The starting design is an antibody Fv modelled against a bacterial gamma-butyrobetaine hydroxylase-like N-terminal domain-containing protein. It sits across the target's strands and nearby loops, mainly through CDR-H2, CDR-H3 and CDR-L3.

Target sequence: MDHFPTKISANRTNRILTIEWDDGHVSQYPFGLLRAACPCASCRGGHEYMRSEPDEEVFEVNLPESPATRMKKLEAVGSYAITIEWEDGHHFGIFNWHYLRKLCPCEICRPSK

Starting design: VH: QITLKESGPTLVKPTQTLTLTCTVSGFDFTIFELNWIRQPPGKALEWLGVIINPWLESYNAAFMSRLTITKDNSKNQVVLTMNNMDPVDTATYYCARSSRSRRDTYFDYWGQGTLVTVSS VL: DIQMTQSPSSLSASVGDRVTITCKASQDISNYLAWYQQKPGKAPKLLIYDASTRATGVPDRFSGSGYGTDFTFTISSLQPEDIATYFCQQYLNDYFTFGQGTKLEIK

Co-folded model of the target and the binder:
């Protein structure tokens, strides 16, 4: 059961990417989380190419405000993903809808405790 | 041959919703994007936002709680909707073209502009 | 947000004068800077992009320079038709900001 976005927008002041989904769910992603979760091979640390789901560890990383976590550009990749360029020049990650939905940090998607 | 034309001019009462339409021709929407930019009388230009495709939008954070931009490819139109208008929102509103290229986001063609006046 | 500060806010010059306007960014924007001309009652017209590249059809008397935070726009020999307000704009990222403008008048 895959979900599709109906609206994606970024708030550069609050440093949050917001996705409204076709099931009515709303996901809000801090830019630090998006950078930590970049699905490209180099960001995931090796020979494993991009995985379909984020590593659990990305939710525990608290990346600070820096050029690496300032969103420079947000672009569509076909109808199935977005890519993010950061102010440090990194732009290799393709965030498809499945990956983004699994990355949602809200209490419903990721119960704490 | 490239044309951008904003609807209006428009008089709006405080608290009402503004709707502006930019009608375009002469370029390919898959290569270029339409932005909304406003200029209050005697003040600097303020970028409001852009719609990249039907589900991907970028807005100025100061306005994003009241602002929606939509696109109708069959009519070559981009529509700005801005809720809860206030007299400080009185300005000339422009639509302006930019490239989808991440390195060329300057505005090479502008509409003539439309005056929006917010007063009782 | 990246603040763009122009100076001066206005100036008067004679035909044939060299005119210089500056724009300062609150953070490093590399060369992602454009200059626009806006005549009264008209939409802005793009003159310079990438800090120093003239847009198509823009006369050679218009030039720009700078990198990082400090940028300069120059009209080498002012013409009567150059009466306008001039704005800079940064596009380092996809949240664009403009300078407050410099109003240029002929003495």
């Amino acid at each position: 059961m895959d979900h599709f976005p109906t609206k994606i927008s970024a708030n550069r002041t609050n440093r949050i990417l917001t996705i409204e989904w076709d099931d009515g769910h709303v996901s809000q992603y801090p830019f630090g989380l998006l950078r930590a979760a970049c699905p490209c091979a180099s960001c995931r640390g090796g020979h494993e190419y991009m995985r379909s789901e984020p590593d659990e560890e990305v939710f525990e990383v608290n990346l600070p405000e820096s050029p690496a976590t300032r969103m420079k550009k947000l672009e569509a990749v076909g109808s199935y993903a977005i890519t993010i360029e950061w102010e440090d020049g990194h732009h290799f990650g393709i965030f498809n809808w499945h990956y983004l939905r699994k990355l949602c940090p809200c209490e419903i998607c990721r119960p704490s405790k | 041959q490239i044309t951008l034309k904003e609807s209006g001019p428009t008089l709006v009462k405080p608290t009402q919703t503004l709707t502006l339409t930019c009608t375009v021709s002469g370029f390919d929407f898959t290569i270029f994007e339409l932005n909304w930019i406003r200029q209050p009388p005697g003040k600097a230009l303020e970028w409001l936002g852009v719609i990249i495709n039907p589900w991907l939008e970028s807005y100025n954070a100061a306005f994003m709680s009241r602002l929606t931009i939509t696109k109708d490819n069959s009519k070559n139109q981009v529509v700005l909707t801005m809720n809860n208008m206030d007299p400080v929102d009185t300005a000339t509103y422009y639509c302006a073209r930019s490239s989808r290229s991440r390195r060329d986001t300057y505005f090479d063609y502008w509409g003539q502009g439309t005056l929006v006046t917010v007063s009782s | 947000d990246i603040q763009m500060t122009q100076s001066p806010s206005s100036l008067s010059a004679s035909v044939g004068d060299r005119v210089t306007i500056t724009c300062k960014a609150s953070q490093d924007i590399s060369n992602y800077l454009a200059w626009y001309q806006q005549k009264p009652g008209k939409a802005p017209k793009l003159l310079i992009y990438d800090a120093s590249t003239r847009a198509t059809g823009v006369p050679d008397r218009f030039s720009g320079s700078g990198y990082g935070t400090d940028f300069t726009f120059t009209i080498s020999s002012l013409q009567p038709e150059d009466i306008a307000t001039y704005f800079c704009q940064q596009y380092l990222n996809d949240y664009f900001t403009f300078g407050q403008g410099t109003k240029l008048e002929i003495k």

The prefixes H: and L: mark the binder's heavy and light chains, and unprefixed residues belong to the target. Numbering is sequential along each chain. All the structures and binding effects described here are computed, and none has been measured.

In CDR-H2, H:Trp55 rests against Thr6, Ile8, Ala76, Ile82 and Trp97, while H:Leu56 meets Ile8 and the stretch from Leu74 to Ala76. H:Glu57 forms a salt bridge with Lys7, and framework residue H:Met64 touches Asn11. From CDR-H3, H:Arg102 reaches Glu85 and His91. In CDR-L3, L:Asn93, L:Asp94 and L:Tyr95 lie along a basic patch made of Lys72, Lys73 and Arg12. This design is the first baseline.

The first step pairs L:Asp94Ser with L:Tyr95Leu, and the variant underperforms in silico. In the baseline, the aspartate hydrogen-bonds to the backbone of Lys72 and Leu74, and the tyrosine leans on Arg12. The variant cannot be placed reliably. Removing an acid from a basic patch may hurt, but so may losing the aromatic ring.

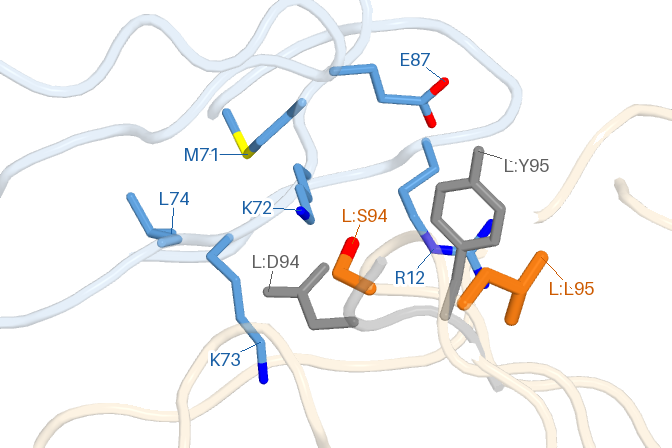
L:Asp94Ser and L:Tyr95Leu, with old side chains in gray, new ones in orange, and target residues including Arg12, Lys72 and Leu74 in blue. Here and below, any dashes link polar atoms that lie close in one sampled model; the description keeps to bonds found in a majority of the models.

H:Arg102Ser, in CDR-H3, leaves predicted binding about the same. The arginine's salt bridge to Glu85 and contact with His91 give way to a serine resting on Lys73, while L:Gln27 gains a hydrogen bond to Glu87. The bridge seems dispensable here, or else the new contacts offset its loss. The baseline stays.

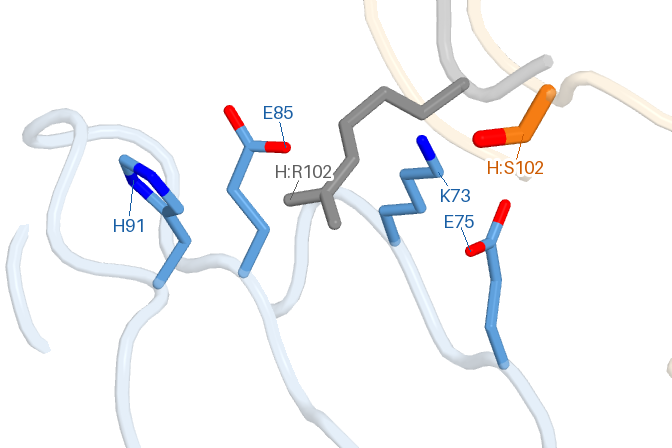
H:Arg102Ser beside Lys73, Glu75, Glu85 and His91.

Combining H:Glu57Lys with L:Asn93Gln brings a predicted loss. The glutamate pairs with Lys7, so a lysine in its place would set two positive charges together. Glutamine also lengthens a side chain that fits against Lys72 and hydrogen-bonds to Glu87. With no trustworthy structure for the variant, either explanation remains possible.

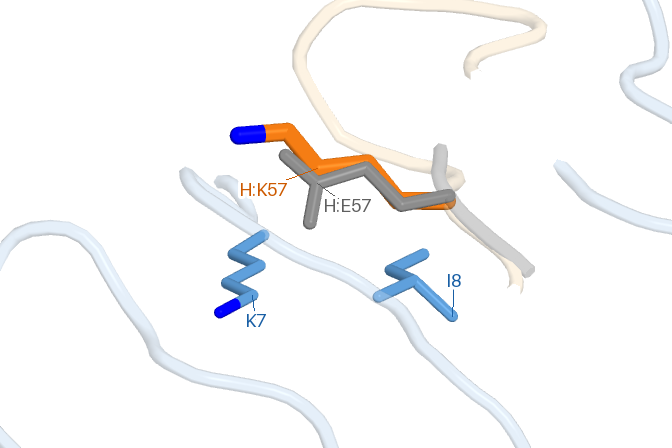
H:Glu57Lys with Lys7 and Ile8.

Next, H:Arg102Ser returns alongside L:Asn93Thr, and the pair is about level with the baseline in silico. The serine now hydrogen-bonds to Glu75, with backbone hydrogen bonds involving Lys73 and Glu75 as well. The threonine keeps the Lys72 contact but lacks the bond to Glu87, which suggests that bond is not essential. Neither change is kept.

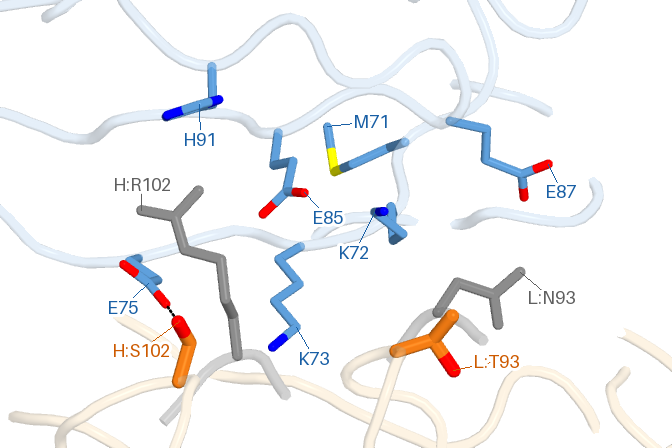
H:Arg102Ser and L:Asn93Thr among Lys72, Lys73, Glu75, Glu85 and Glu87.

With L:Asn93Lys alone, the design is less likely to bind, by the model. No dependable pose emerges, but a long, positive side chain would be an awkward replacement for the asparagine next to Lys72. Taken with the glutamine and threonine variants, this suggests that the site prefers something short and uncharged.

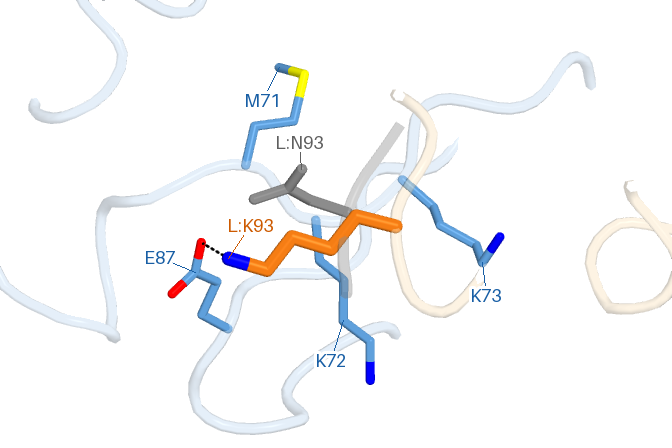
L:Asn93Lys near Met71, Lys72, Lys73 and Glu87.

H:Asn53Val in CDR-H2 and L:Tyr95Asp in CDR-L3 together give a predicted gain. Valine settles against Ala76, which the asparagine only grazes, plausibly extending the nonpolar contact made by its CDR-H2 neighbors. The aspartate gives up most of the tyrosine's contact with Arg12, and L:Asp94 loses its hydrogen bond to Leu74. The valine's packing is the more visible benefit, but the step cannot separate the two changes. Both enter the baseline.

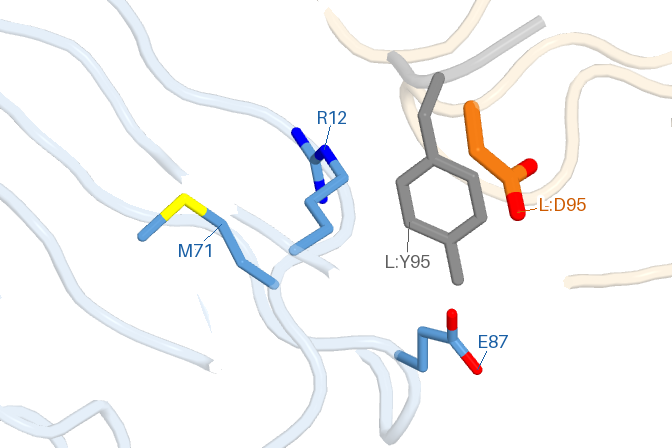
L:Tyr95Asp with Arg12, Met71 and Glu87.

A variant carrying H:Thr105Asp in CDR-H3 and L:Phe96Tyr in CDR-L3 outperforms that baseline in silico. The threonine's hydrogen bond to Lys73 becomes a salt bridge, a natural match for this basic patch. The tyrosine just brushes Lys73, where phenylalanine makes no lasting contact, and L:Asp94 regains its bond to the Leu74 backbone. Any of these may contribute, and both changes are carried forward.

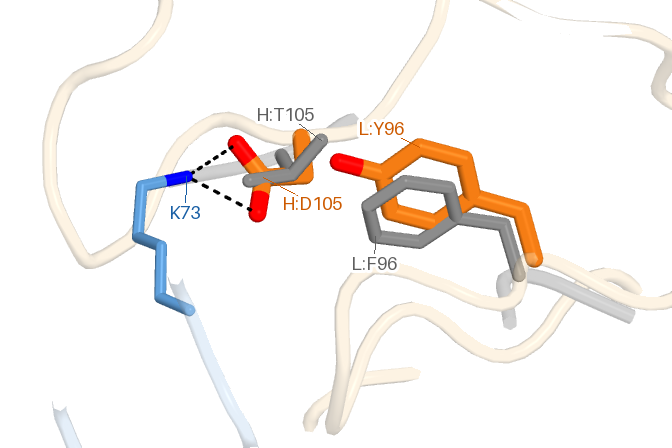
H:Thr105Asp and L:Phe96Tyr around Lys73.

Back in CDR-H2, H:Trp55Phe with H:Glu57Tyr produces a predicted loss. The smaller phenylalanine retains Ile8, Ala76 and Trp97 and picks up Pro5 and Thr6, but no longer reaches Ile82. The tyrosine lies against Lys7 without the glutamate's salt bridge or its backbone hydrogen bond to Ile8. The binder also shifts, drawing H:Leu56 away from Leu74, Glu75 and Ala76. New contacts from H:Ser101 to Lys73 and from L:Tyr32 to Arg12 and Glu87 apparently do not make up the difference.

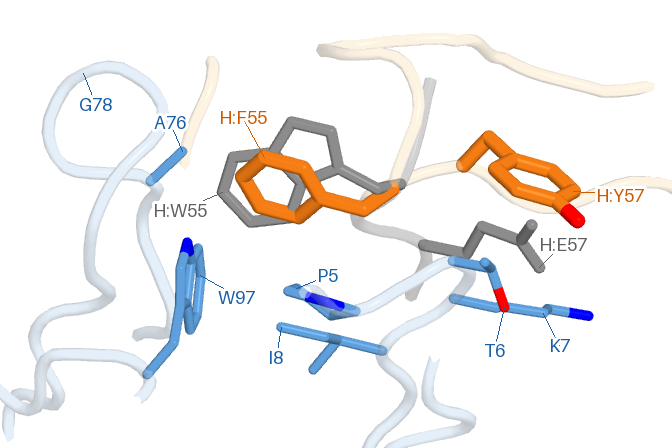
H:Trp55Phe and H:Glu57Tyr with Pro5, Thr6, Lys7, Ile8, Ala76 and Trp97.

L:Asn93Glu and L:Asp94Leu make the design far less likely to bind, by the model. In the current baseline, L:Asp94 forms salt bridges with Arg12 and Lys73, which leucine cannot do. Glutamate would meanwhile put an acid where the asparagine bonds to Glu87. Both are inferences from the baseline, since the variant has no well-defined placement.

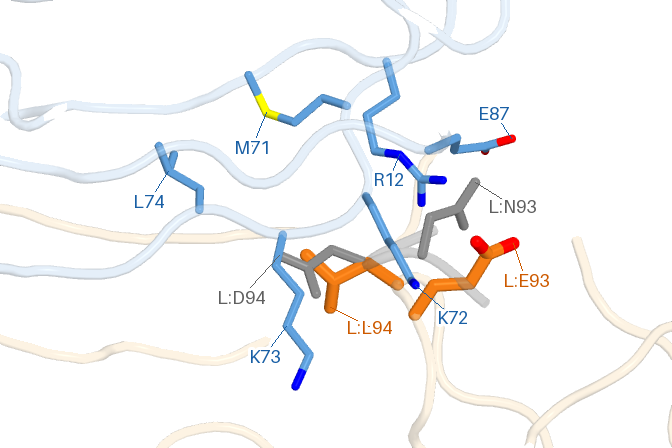
L:Asn93Glu and L:Asp94Leu beside Arg12, Lys72, Lys73 and Glu87.

The single change L:Asp95Gln yields a predicted gain. The aspartate hardly reaches Arg12, whereas the longer glutamine lies against it, so reach may matter more here than opposite charge. Elsewhere, H:Trp55 gains contact with Thr6 and L:Leu92 with Lys72. L:Asp94 loses its packing against Arg12 and its bond to Leu74, though it still forms a salt bridge with Arg12. The glutamine joins the baseline.

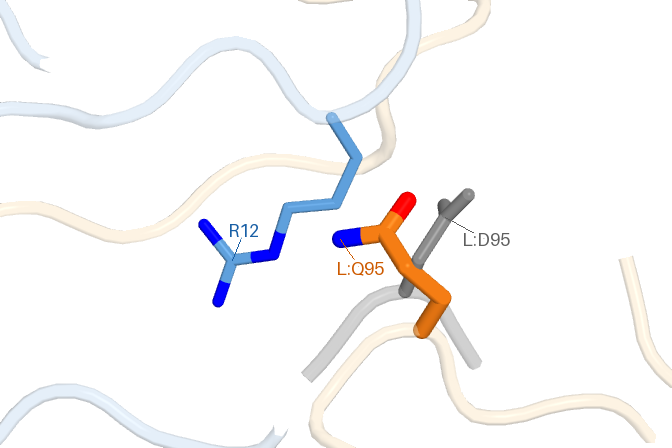
L:Asp95Gln next to Arg12.

H:Leu56His underperforms by a wide margin in silico. The leucine nestles among Ile8, Leu74, Glu75 and Ala76, a largely nonpolar surface. A flat, polar histidine ring probably suits it in neither shape nor chemistry, and the model finds no convincing way to seat the variant.

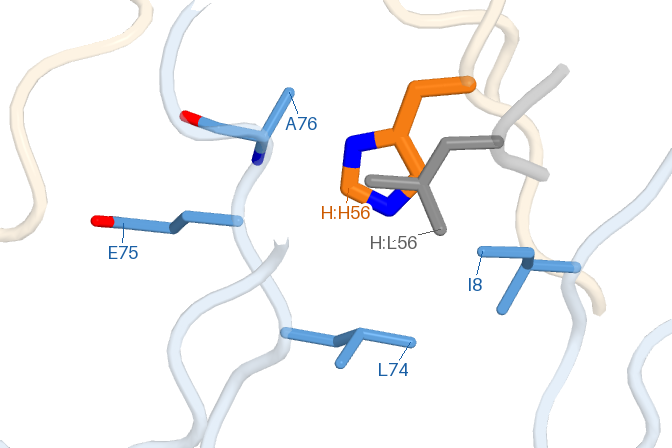
H:Leu56His among Ile8, Leu74, Glu75 and Ala76.

Pairing H:Leu56Val with L:Asp94Leu leads to a large predicted loss. Valine is nonpolar but shorter, and may not span the surface from Ile8 to Ala76. The light-chain change removes the charge that pairs with Arg12. The binding arrangement is again uncertain, and the loss cannot be assigned to one change.

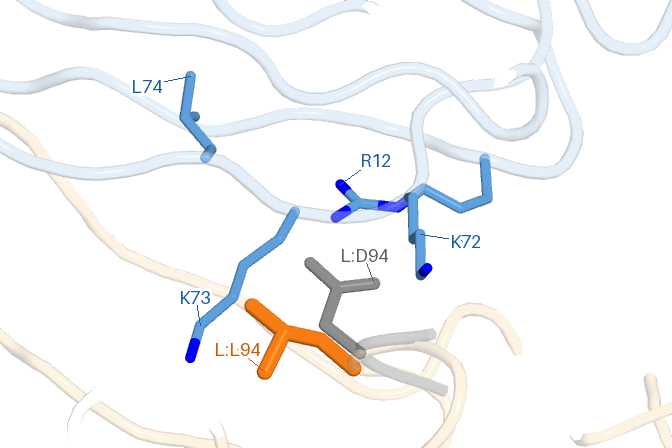
L:Asp94Leu with Arg12, Lys72, Lys73 and Leu74.

With L:Leu92Asp in CDR-L3, the design is more likely to bind, by the model. Leucine merely rests against Lys72, while aspartate forms a salt bridge with it. The new acid also comes close to Glu87, but the attraction appears to outweigh that repulsion. This variant becomes the baseline.

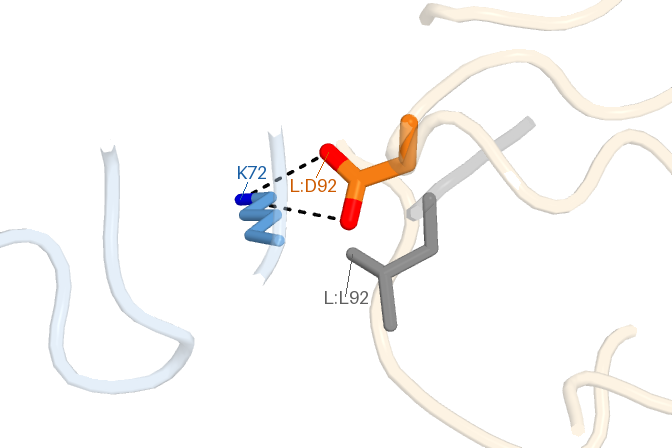
L:Leu92Asp beside Lys72.

H:Arg102Tyr comes out as a predicted loss. In this baseline the arginine forms salt bridges with Glu75 and Glu85, and tyrosine offers only a hydrogen bond to Glu85. Since serine is tolerated in the starting design, lost charge may not be the whole reason. The ring may fit poorly, or the arginine may matter more in its present surroundings.

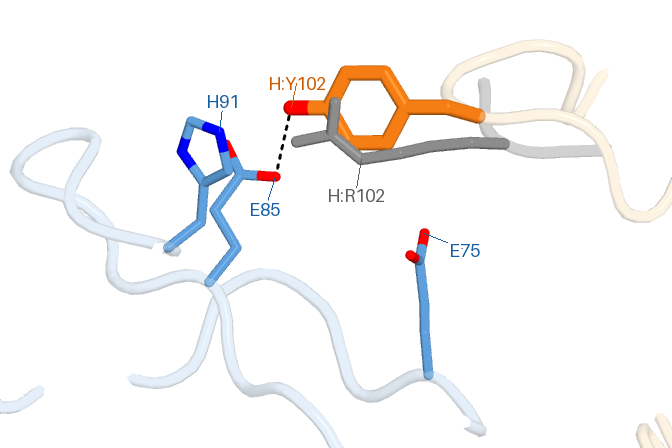
H:Arg102Tyr with Glu75, Glu85 and His91.

For L:Asn93Asp together with L:Asp94Trp, the predicted loss is large. The baseline asparagine touches Lys72, while the aspartate pairs with Arg12 and lies against Lys73. The variant gives no reliable structure. A bulky tryptophan would remove the salt bridge and could crowd the backbone bond to Lys72, and the new acid might be repelled by Glu87.

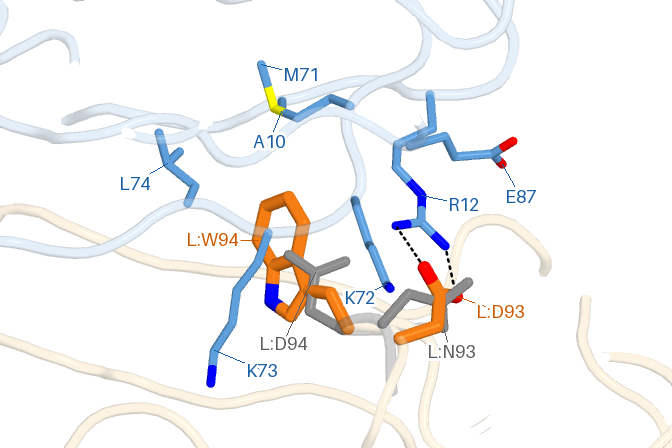
L:Asn93Asp and L:Asp94Trp among Arg12, Lys72, Lys73, Leu74 and Glu87.

The best design of the series is the baseline reached with L:Leu92Asp, which far outperforms the start in silico. It differs from the start by H:Asn53Val, H:Thr105Asp, L:Leu92Asp, L:Tyr95Gln and L:Phe96Tyr.

Final design: VH: QITLKESGPTLVKPTQTLTLTCTVSGFDFTIFELNWIRQPPGKALEWLGVIIVPWLESYNAAFMSRLTITKDNSKNQVVLTMNNMDPVDTATYYCARSSRSRRDDYFDYWGQGTLVTVSS VL: DIQMTQSPSSLSASVGDRVTITCKASQDISNYLAWYQQKPGKAPKLLIYDASTRATGVPDRFSGSGYGTDFTFTISSLQPEDIATYFCQQYDNDQYTFGQGTKLEIK

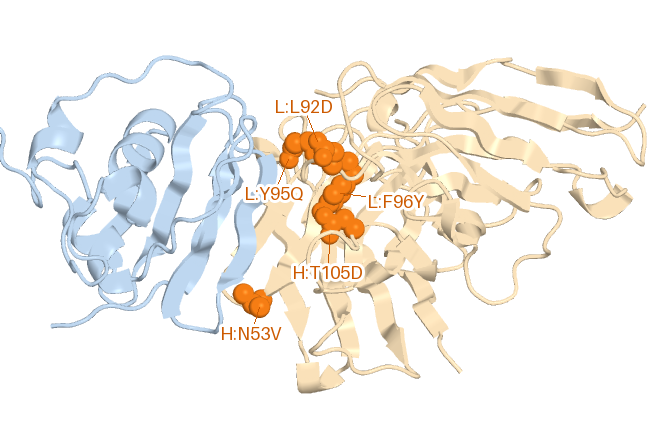
The whole final complex, with the target in pale blue, the binder in pale orange, and side chains that differ from the start as orange spheres.

Against this target, the predictions favor a nonpolar anchor with matched charges beside it. CDR-H2 supplies the anchor: a large aromatic at H:Trp55 reaching Ile82 and Trp97, a leucine at H:Leu56 against Ile8 and Leu74, and the small H:Val53 on Ala76. H:Trp55 and H:Glu57 hydrogen-bond to the Ile8 backbone, and the glutamate pairs with Lys7. Of these positions, only H:Leu56 is changed on its own.

Along the basic patch, the favored design places acids precisely: L:Asp92 at Lys72, H:Asp105 at Lys73 and L:Asp94 at Arg12. Among them, a short, neutral side chain such as L:Asn93 suits Lys72, and L:Gln95 does better than aspartate against Arg12. H:Arg102 and H:Arg103 face the acidic Glu85, although H:Arg103 also sits near the like charges of Lys72 and Lys73.

The predictions argue against histidine in place of H:Leu56, lysine in place of L:Asn93 and tyrosine in place of H:Arg102. On the less direct evidence of paired changes, they also discourage shrinking H:Trp55 or H:Leu56, making L:Asn93 acidic, and removing the acid from H:Glu57 or L:Asp94.